Researcher: This site on a gamma-glutamylcyclotransferase family protein from Hyphomicrobiales mixes acidic side chains with exposed proline, leucine and tryptophan. How does a binder cover the greasy patches while satisfying the charges beside them?

The target is: MRIFAFGTLKKGYALHDEGLSDAEFLGNYRTVQRFPMLIAGSWFAPMMLDAPGKGLRVKGELYNIAESKLPLLDALESVGSPGHFRKSIQVCRDDGSETGWAFAFLKSPDLAIPVHSGYLDEYTDGRFVPPWERQK

The starting 88-residue minibinder is: SEKLEKLRKEYMKLGKEFYKFQPELIKKHGFKAENMTYEEFLEEAEKYFKKKGLSNFDKEEEEAFKEMSELFFRMLKKRIKFLKKKAQ

A model of the two together, with the target as the first chain:
Amino acid sequence: MRIFAFGTLKKGYALHDEGLSDAEFLGNYRTVQRFPMLIAGSWFAPMMLDAPGKGLRVKGELYNIAESKLPLLDALESVGSPGHFRKSIQVCRDDGSETGWAFAFLKSPDLAIPVHSGYLDEYTDGRFVPPWERQK
Amino acid sequence: SEKLEKLRKEYMKLGKEFYKFQPELIKKHGFKAENMTYEEFLEEAEKYFKKKGLSNFDKEEEEAFKEMSELFFRMLKKRIKFLKKKAQ
Repeated sequence: MRIFAFGTLKKGYALHDEGLSDAEFLGNYRTVQRFPMLIAGSWFAPMMLDAPGKGLRVKGELYNIAESKLPLLDALESVGSPGHFRKSIQVCRDDGSETGWAFAFLKSPDLAIPVHSGYLDEYTDGRFVPPWERQK
Repeated sequence: SEKLEKLRKEYMKLGKEFYKFQPELIKKHGFKAENMTYEEFLEEAEKYFKKKGLSNFDKEEEEAFKEMSELFFRMLKKRIKFLKKKAQ
């Protein structure tokens, strides 16, 4: 199964080791469609919003995972909670080659409150508060 | 498919309970919980889940439980490192 990591699942970012440490890295890709991607919420999360056609073509990383690992990723990304989605999207290399489908973790625009950035094409923000640093 | 959807729901349910379990484990053992072996962590987790009525797992549910347990064992260590740093 192919996973497009644009946010905290990217190599060197907060949730990579928990989600994709065992995954095969396939290369750097970009969304074919535009998506609104921005920093939002109380934890400064990168959110790619389920509103294709707006925003920018988002840069990310493509991984191959075993199908048996998908439920773990869904749990890590809260898929099943309101406004948290796993969706199939098209991605390609920067030159447009190797266009194909991959899963990405999108959010409802309703979750992007408060907003801490404009639309981004690449996640490099350092403010994300991982689950183990949250007060609960 | 239908099987994956059922497993996804089970992983979500287990994750929710592990998030409740972690602060209770830290309350019980304090920062010494960082020194727990995985076997000790797993034993405490199994006791907690049994008290919550989350036992009698089938084979796939047991595998999900163990995978989530390993994930939360690693997250526990990160949580305690963060709490120690914050206390400085």

Modeller: It meets the site with helices 1 and 4. All structures here are predicted, and each binding outcome is computed from the modelled interface rather than measured. Each mutant of the binder is compared with the reference, the best design so far.

Researcher: What about R8S with Y48F? R8 lies against target D74 and V79, hydrogen-bonding to the V79 backbone, while Y48 in helix 3 has no stable target contact.

Modeller: Predicted binding is greatly improved, and this becomes the reference. S8 hydrogen-bonds to target D74, and binder L4 gains contact with target P71. A small hydroxyl side chain may let helix 1 settle better, though Y48F could contribute.

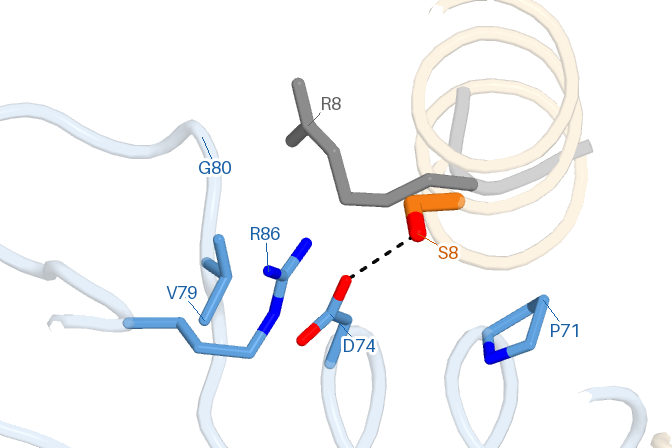
R8S near target P71, D74 and V79, with the old side chain gray, the new one orange and target residues blue. Dashes in these pictures mark polar contacts in a single prediction; the discussion ignores those that don't recur across predictions.

Researcher: And Y19E with K78F? Y19 grazes target P131, while K78 forms a salt bridge with target E18 and rests on W132.

Modeller: That is a large predicted loss, and the mutant cannot be placed reliably on the target. Phenylalanine cannot pair with an acid, which may be the cost, but the two mutations are not separated.

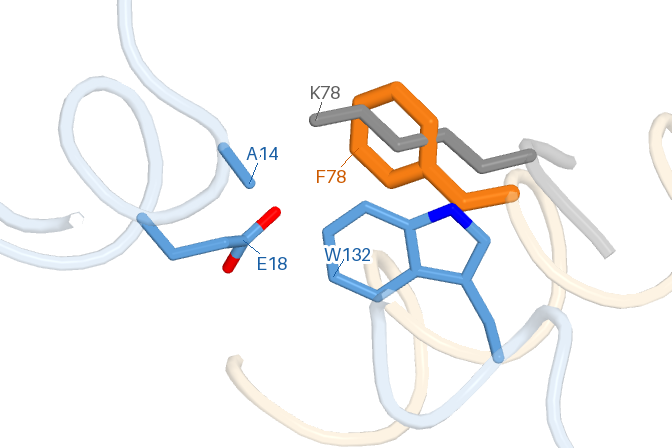
K78F beside target E18 and W132.

Researcher: What do Y11I and R79L do? Y11 covers target P71 and L72. R79 leans on target W132 and hydrogen-bonds to the backbone of W132 and R134.

Modeller: They are predicted to diminish binding sharply, leaving no trustworthy bound arrangement. Leucine's side chain cannot donate those hydrogen bonds, and branched isoleucine may fit the proline poorly. Either could be responsible.

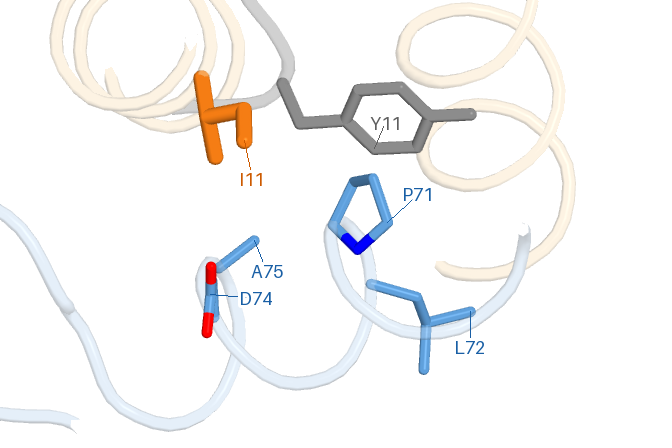
Y11I beside target P71, L72 and A75.

Researcher: Suppose R79W replaces that arginine, together with M68D, where the methionine just brushes target L72 and A75?

Modeller: The pair is computed to be strongly unfavorable, and its placement is uncertain. Tryptophan probably cannot reproduce arginine's backbone bonds, while aspartate would put a charge beside nonpolar surface.

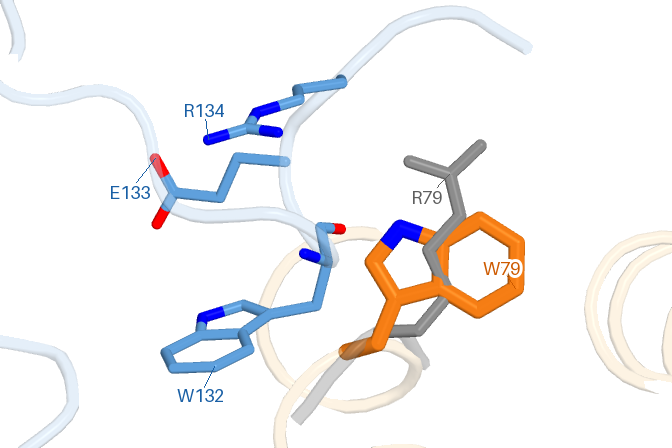
R79W laid onto the earlier design's pose, near target W132, E133 and R134.

Researcher: How about S8Q with K78R? S8 bonds to target D74, and K78 contacts target E18 and W132.

Modeller: Predicted binding is greatly reduced. R78 pairs with both target D17 and E18, but Q8 trades target D74 for the V79 backbone. Binder L4 also loses target E67, and binder E67 loses target L72. The longer residue at position 8 may displace helix 1, although R78 could share the blame despite its extra salt bridge.

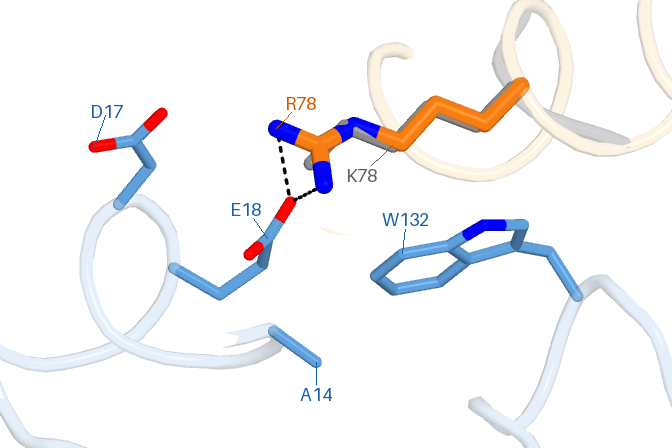
K78R beside target D17, E18 and W132.

Researcher: In helix 4, M75 sits on target P131 and W132, and F82 on target E133. What happens with M75F and F82Y?

Modeller: They give a predicted gain, and both are carried forward. F75 keeps methionine's partners and adds target E18, while Y82 stays on target E133. Binder R74 gains a salt bridge to target E18, though binder E67 leaves target L72. A flat ring plausibly suits the proline and tryptophan surface, but this pair alone cannot assign credit.

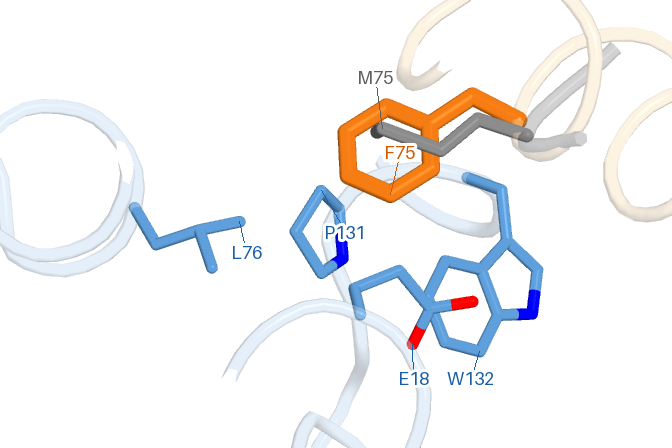
M75F among target E18, L76, P131 and W132.

Researcher: Consider M12F with E67L. M12 touches target A75 and S78, and binder E67 forms a salt bridge with target K69.

Modeller: This mutant is computed to be unfavorable. F12 shifts to target G80 and S81, while L67 has no lasting partner. Losing the charge pair is a plausible cause.

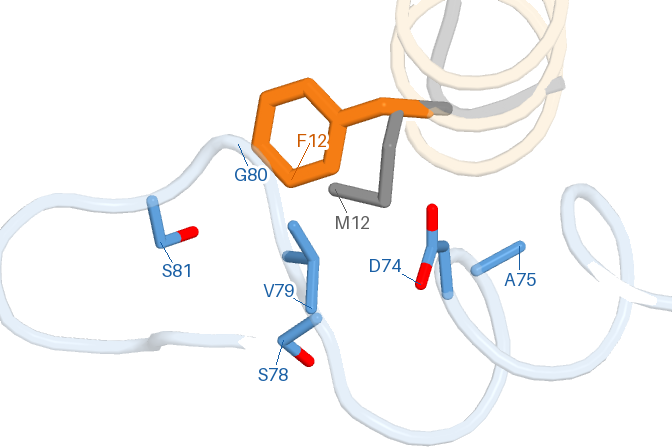
M12F near target A75, S78, G80 and S81.

Researcher: What of Y19M with R79Y? Y19 skims target P131, and R79 holds the target backbone at W132 and R134.

Modeller: The predicted loss is large. M19 still skims the proline, and Y79 lies against target W132, E133 and Q135 without the backbone bonds. Ring contact seems a poor substitute for them.

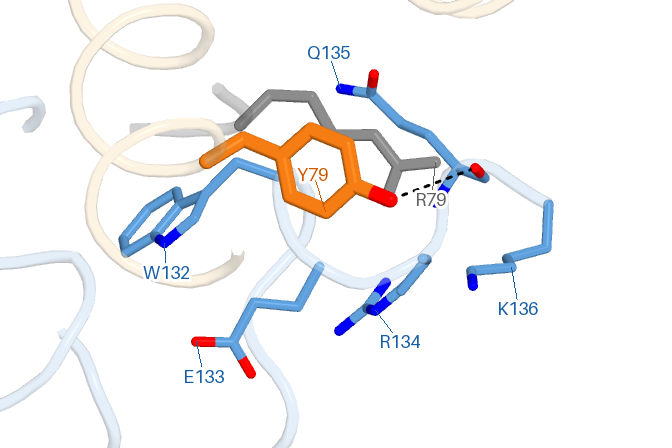
R79Y beside target W132, E133, R134 and Q135.

Researcher: And M12F with A64G? M12 rests on target A75 and S78, while A64 in helix 4 has no consistent target contact.

Modeller: This pair is predicted to boost binding and becomes the reference. F12 again meets target G80 and S81, and binder E67 and L71 both gain contact with target L72. G64 has no partner itself, but might let helix 4 adjust. The result also points to E67L as the earlier liability.

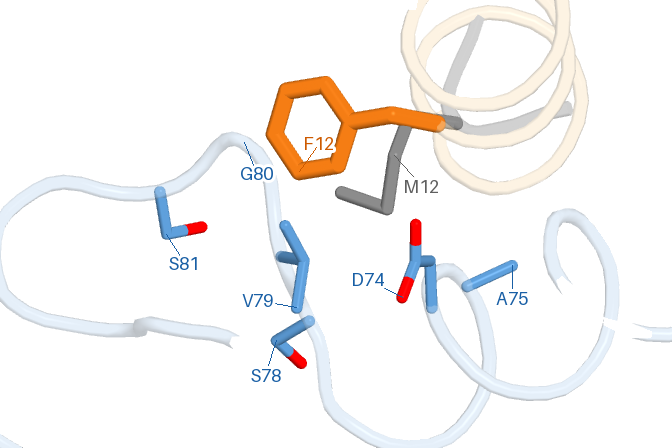
M12F with target S78, V79, G80 and S81.

Researcher: How does E67N with R79Y fare? Binder E67 pairs with target K69 and touches L72, while R79 bonds to the backbone of target W132 and R134.

Modeller: Predicted binding is reduced. N67 only grazes target L72. Y79 rests on target W132 and Q135 and hydrogen-bonds to the Q135 backbone. That new bond apparently does not make up for losing both the salt bridge and arginine's bonds.

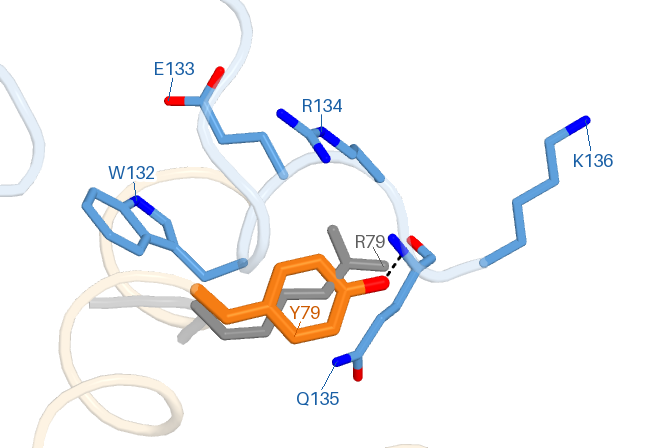
R79Y near target W132, R134 and Q135.

Researcher: What follows from K51E with Y82F? K51 in helix 3 has no regular target partner, and Y82 lies on target E133.

Modeller: Predicted binding is essentially unchanged, so the reference stays. F82 keeps the same contact, though binder L71 loses target L72. The hydroxyl appears dispensable, which suggests that M75F drove the gain it shared with F82Y.

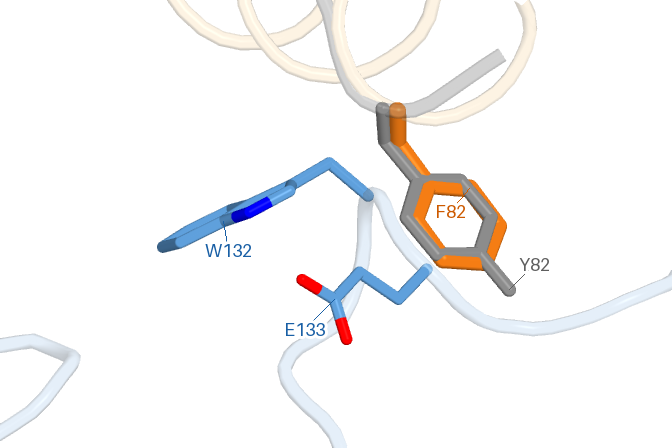
Y82F beside target W132 and E133.

Researcher: And F12H with K78V? F12 covers target G80 and S81, and K78 pairs with target E18 while resting on W132.

Modeller: This is computed to be strongly unfavorable, with no dependable placement on the target. Valine is short and uncharged, so it cannot keep the salt bridge. That echoes K78F, although histidine may contribute.

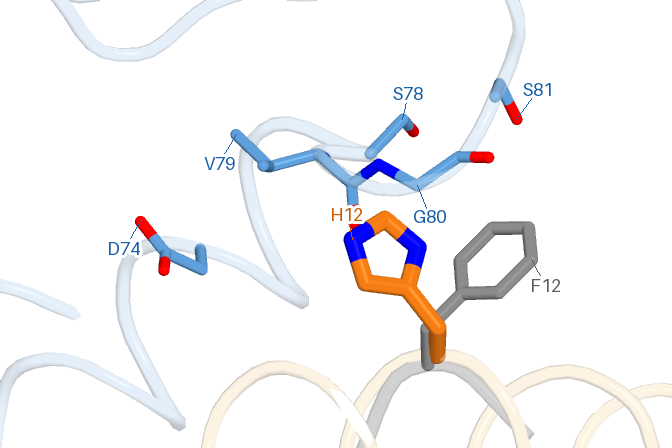
F12H laid onto the earlier design's pose, near target S78, G80 and S81.

Researcher: Take Y11M with R79G. Y11 sits on target P71 and L72, and R79 holds the target loop at W132 and R134.

Modeller: The result is a predicted loss. M11 keeps tyrosine's partners, but G79 hardly reaches target W132. Binder S8 gains target P71, while binder E67 loses target K69, and both it and binder L71 leave target L72. Removing arginine's backbone bonds may loosen helix 4, though Y11M cannot be cleared.

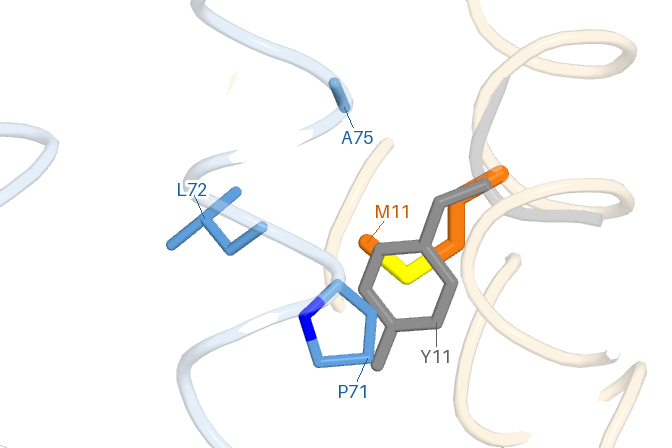
Y11M beside target P71, L72 and A75.

Researcher: What about F12E with F75M? F12 lies on target G80 and S81, and F75 on target E18, P131 and W132.

Modeller: They are predicted to diminish binding greatly. E12 retains only target G80. M75 keeps target P131 and W132 but loses E18, and binder R74 loses its salt bridge to that acid. This supports a role for the ring at 75, though the charge at 12 may also cost something.

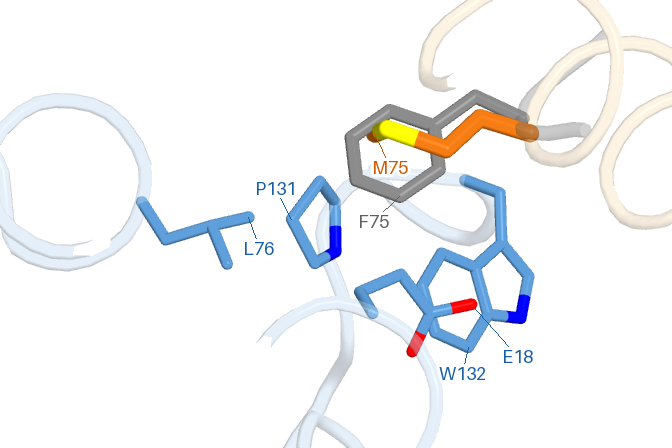
F75M among target E18, L76, P131 and W132.

Researcher: And H29Y with E70S? Neither H29 in helix 1 nor E70 in helix 4 has a persistent target contact.

Modeller: The pair is computed to be about neutral and is not kept. Neither new residue engages the target, which probably explains it.

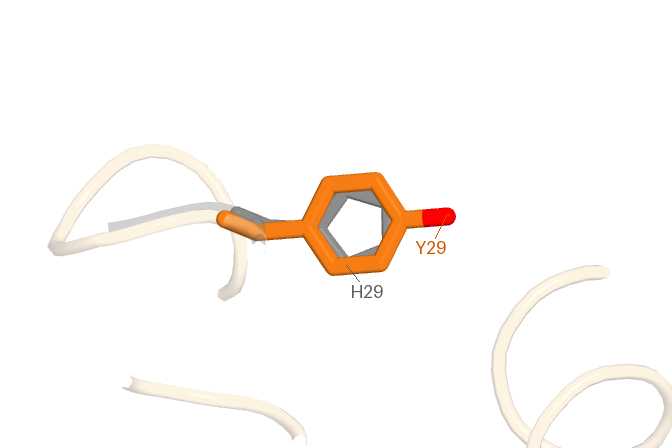
H29Y, with no target residue close enough to be drawn.

Researcher: What do F12L and Y19E do? F12 touches target G80 and S81, and Y19 rests on target P131.

Modeller: Predicted binding is about unchanged, and the reference stands. L12 meets target S78 and G80, while E19 has no stable partner. Y19 seems dispensable, making K78F the likelier cause of the earlier loss with Y19E.

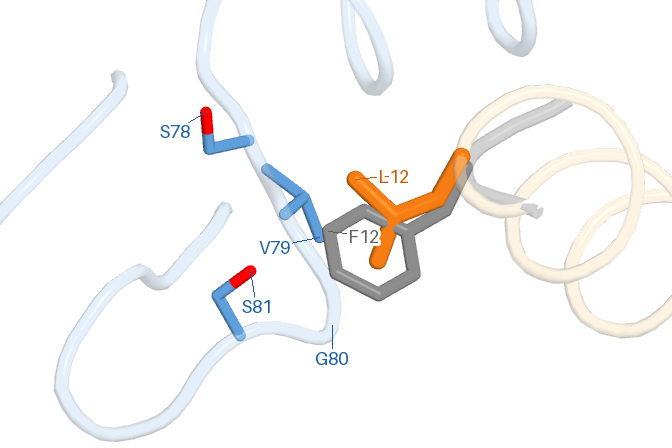
F12L near target S78, G80 and S81.

Researcher: How about F12A with A87S? F12 covers target G80 and S81, while A87 in helix 4 makes no lasting target contact.

Modeller: There is little predicted change, so neither is carried forward. Neither new residue holds the target, and binder L71 loses target L72. The ring at 12 appears unnecessary, so A64G may have mattered in the gain it shared with M12F, though the contacts do not establish how.

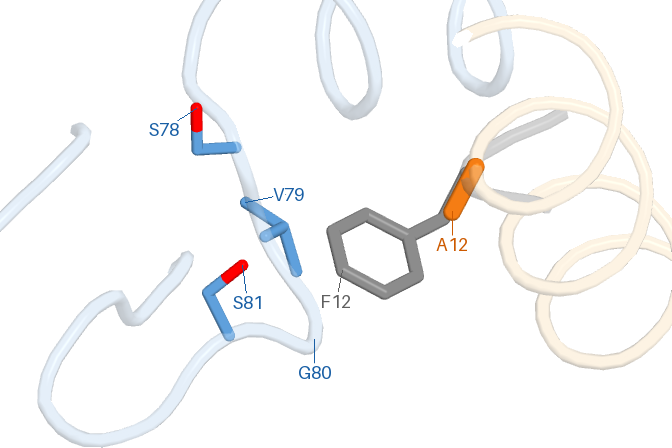
F12A near target S78, V79, G80 and S81.

Researcher: Which design is best overall?

Modeller: The one carrying R8S, M12F, Y48F, A64G, M75F and F82Y. Its predicted binding is greatly improved over the start, and its interface is modelled with confidence.

Its sequence is: SEKLEKLSKEYFKLGKEFYKFQPELIKKHGFKAENMTYEEFLEEAEKFFKKKGLSNFDKEEEEGFKEMSELFFRFLKKRIKYLKKKAQ

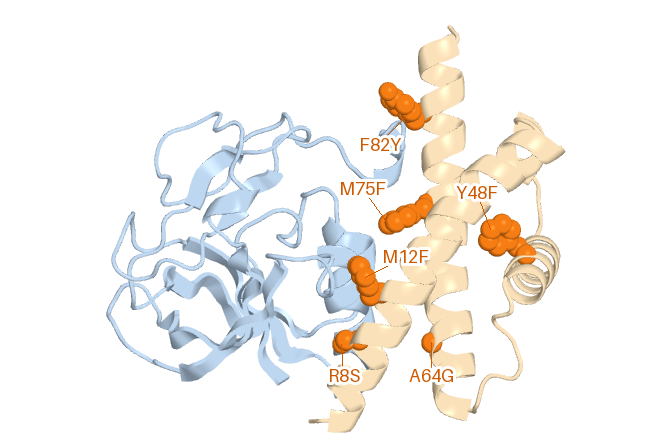
The whole final complex, with the target pale blue, the binder pale orange and side chains that differ from the start as orange spheres.

Researcher: So what does this target want from a binder?

Modeller: On helix 4, the predictions favor arginine at 79 to bond to the backbone of target W132 and R134, lysine at 78 and arginine at 74 to pair with target E18, and phenylalanine at 75 over target P131 and W132. Glutamate at 67 complements target K69. On helix 1, they favor a small hydrogen-bonding residue at 8 beside target D74, and keeping tyrosine at 11 over target P71 and L72.

They disfavor replacing R79, putting nonpolar residues at 78, removing the charge at 67 or lengthening the side chain at 8. Position 12 tolerates leucine or alanine, 19 tolerates glutamate, and 82 accepts phenylalanine or tyrosine. Because the mutations come in pairs, each of these preferences remains an inference.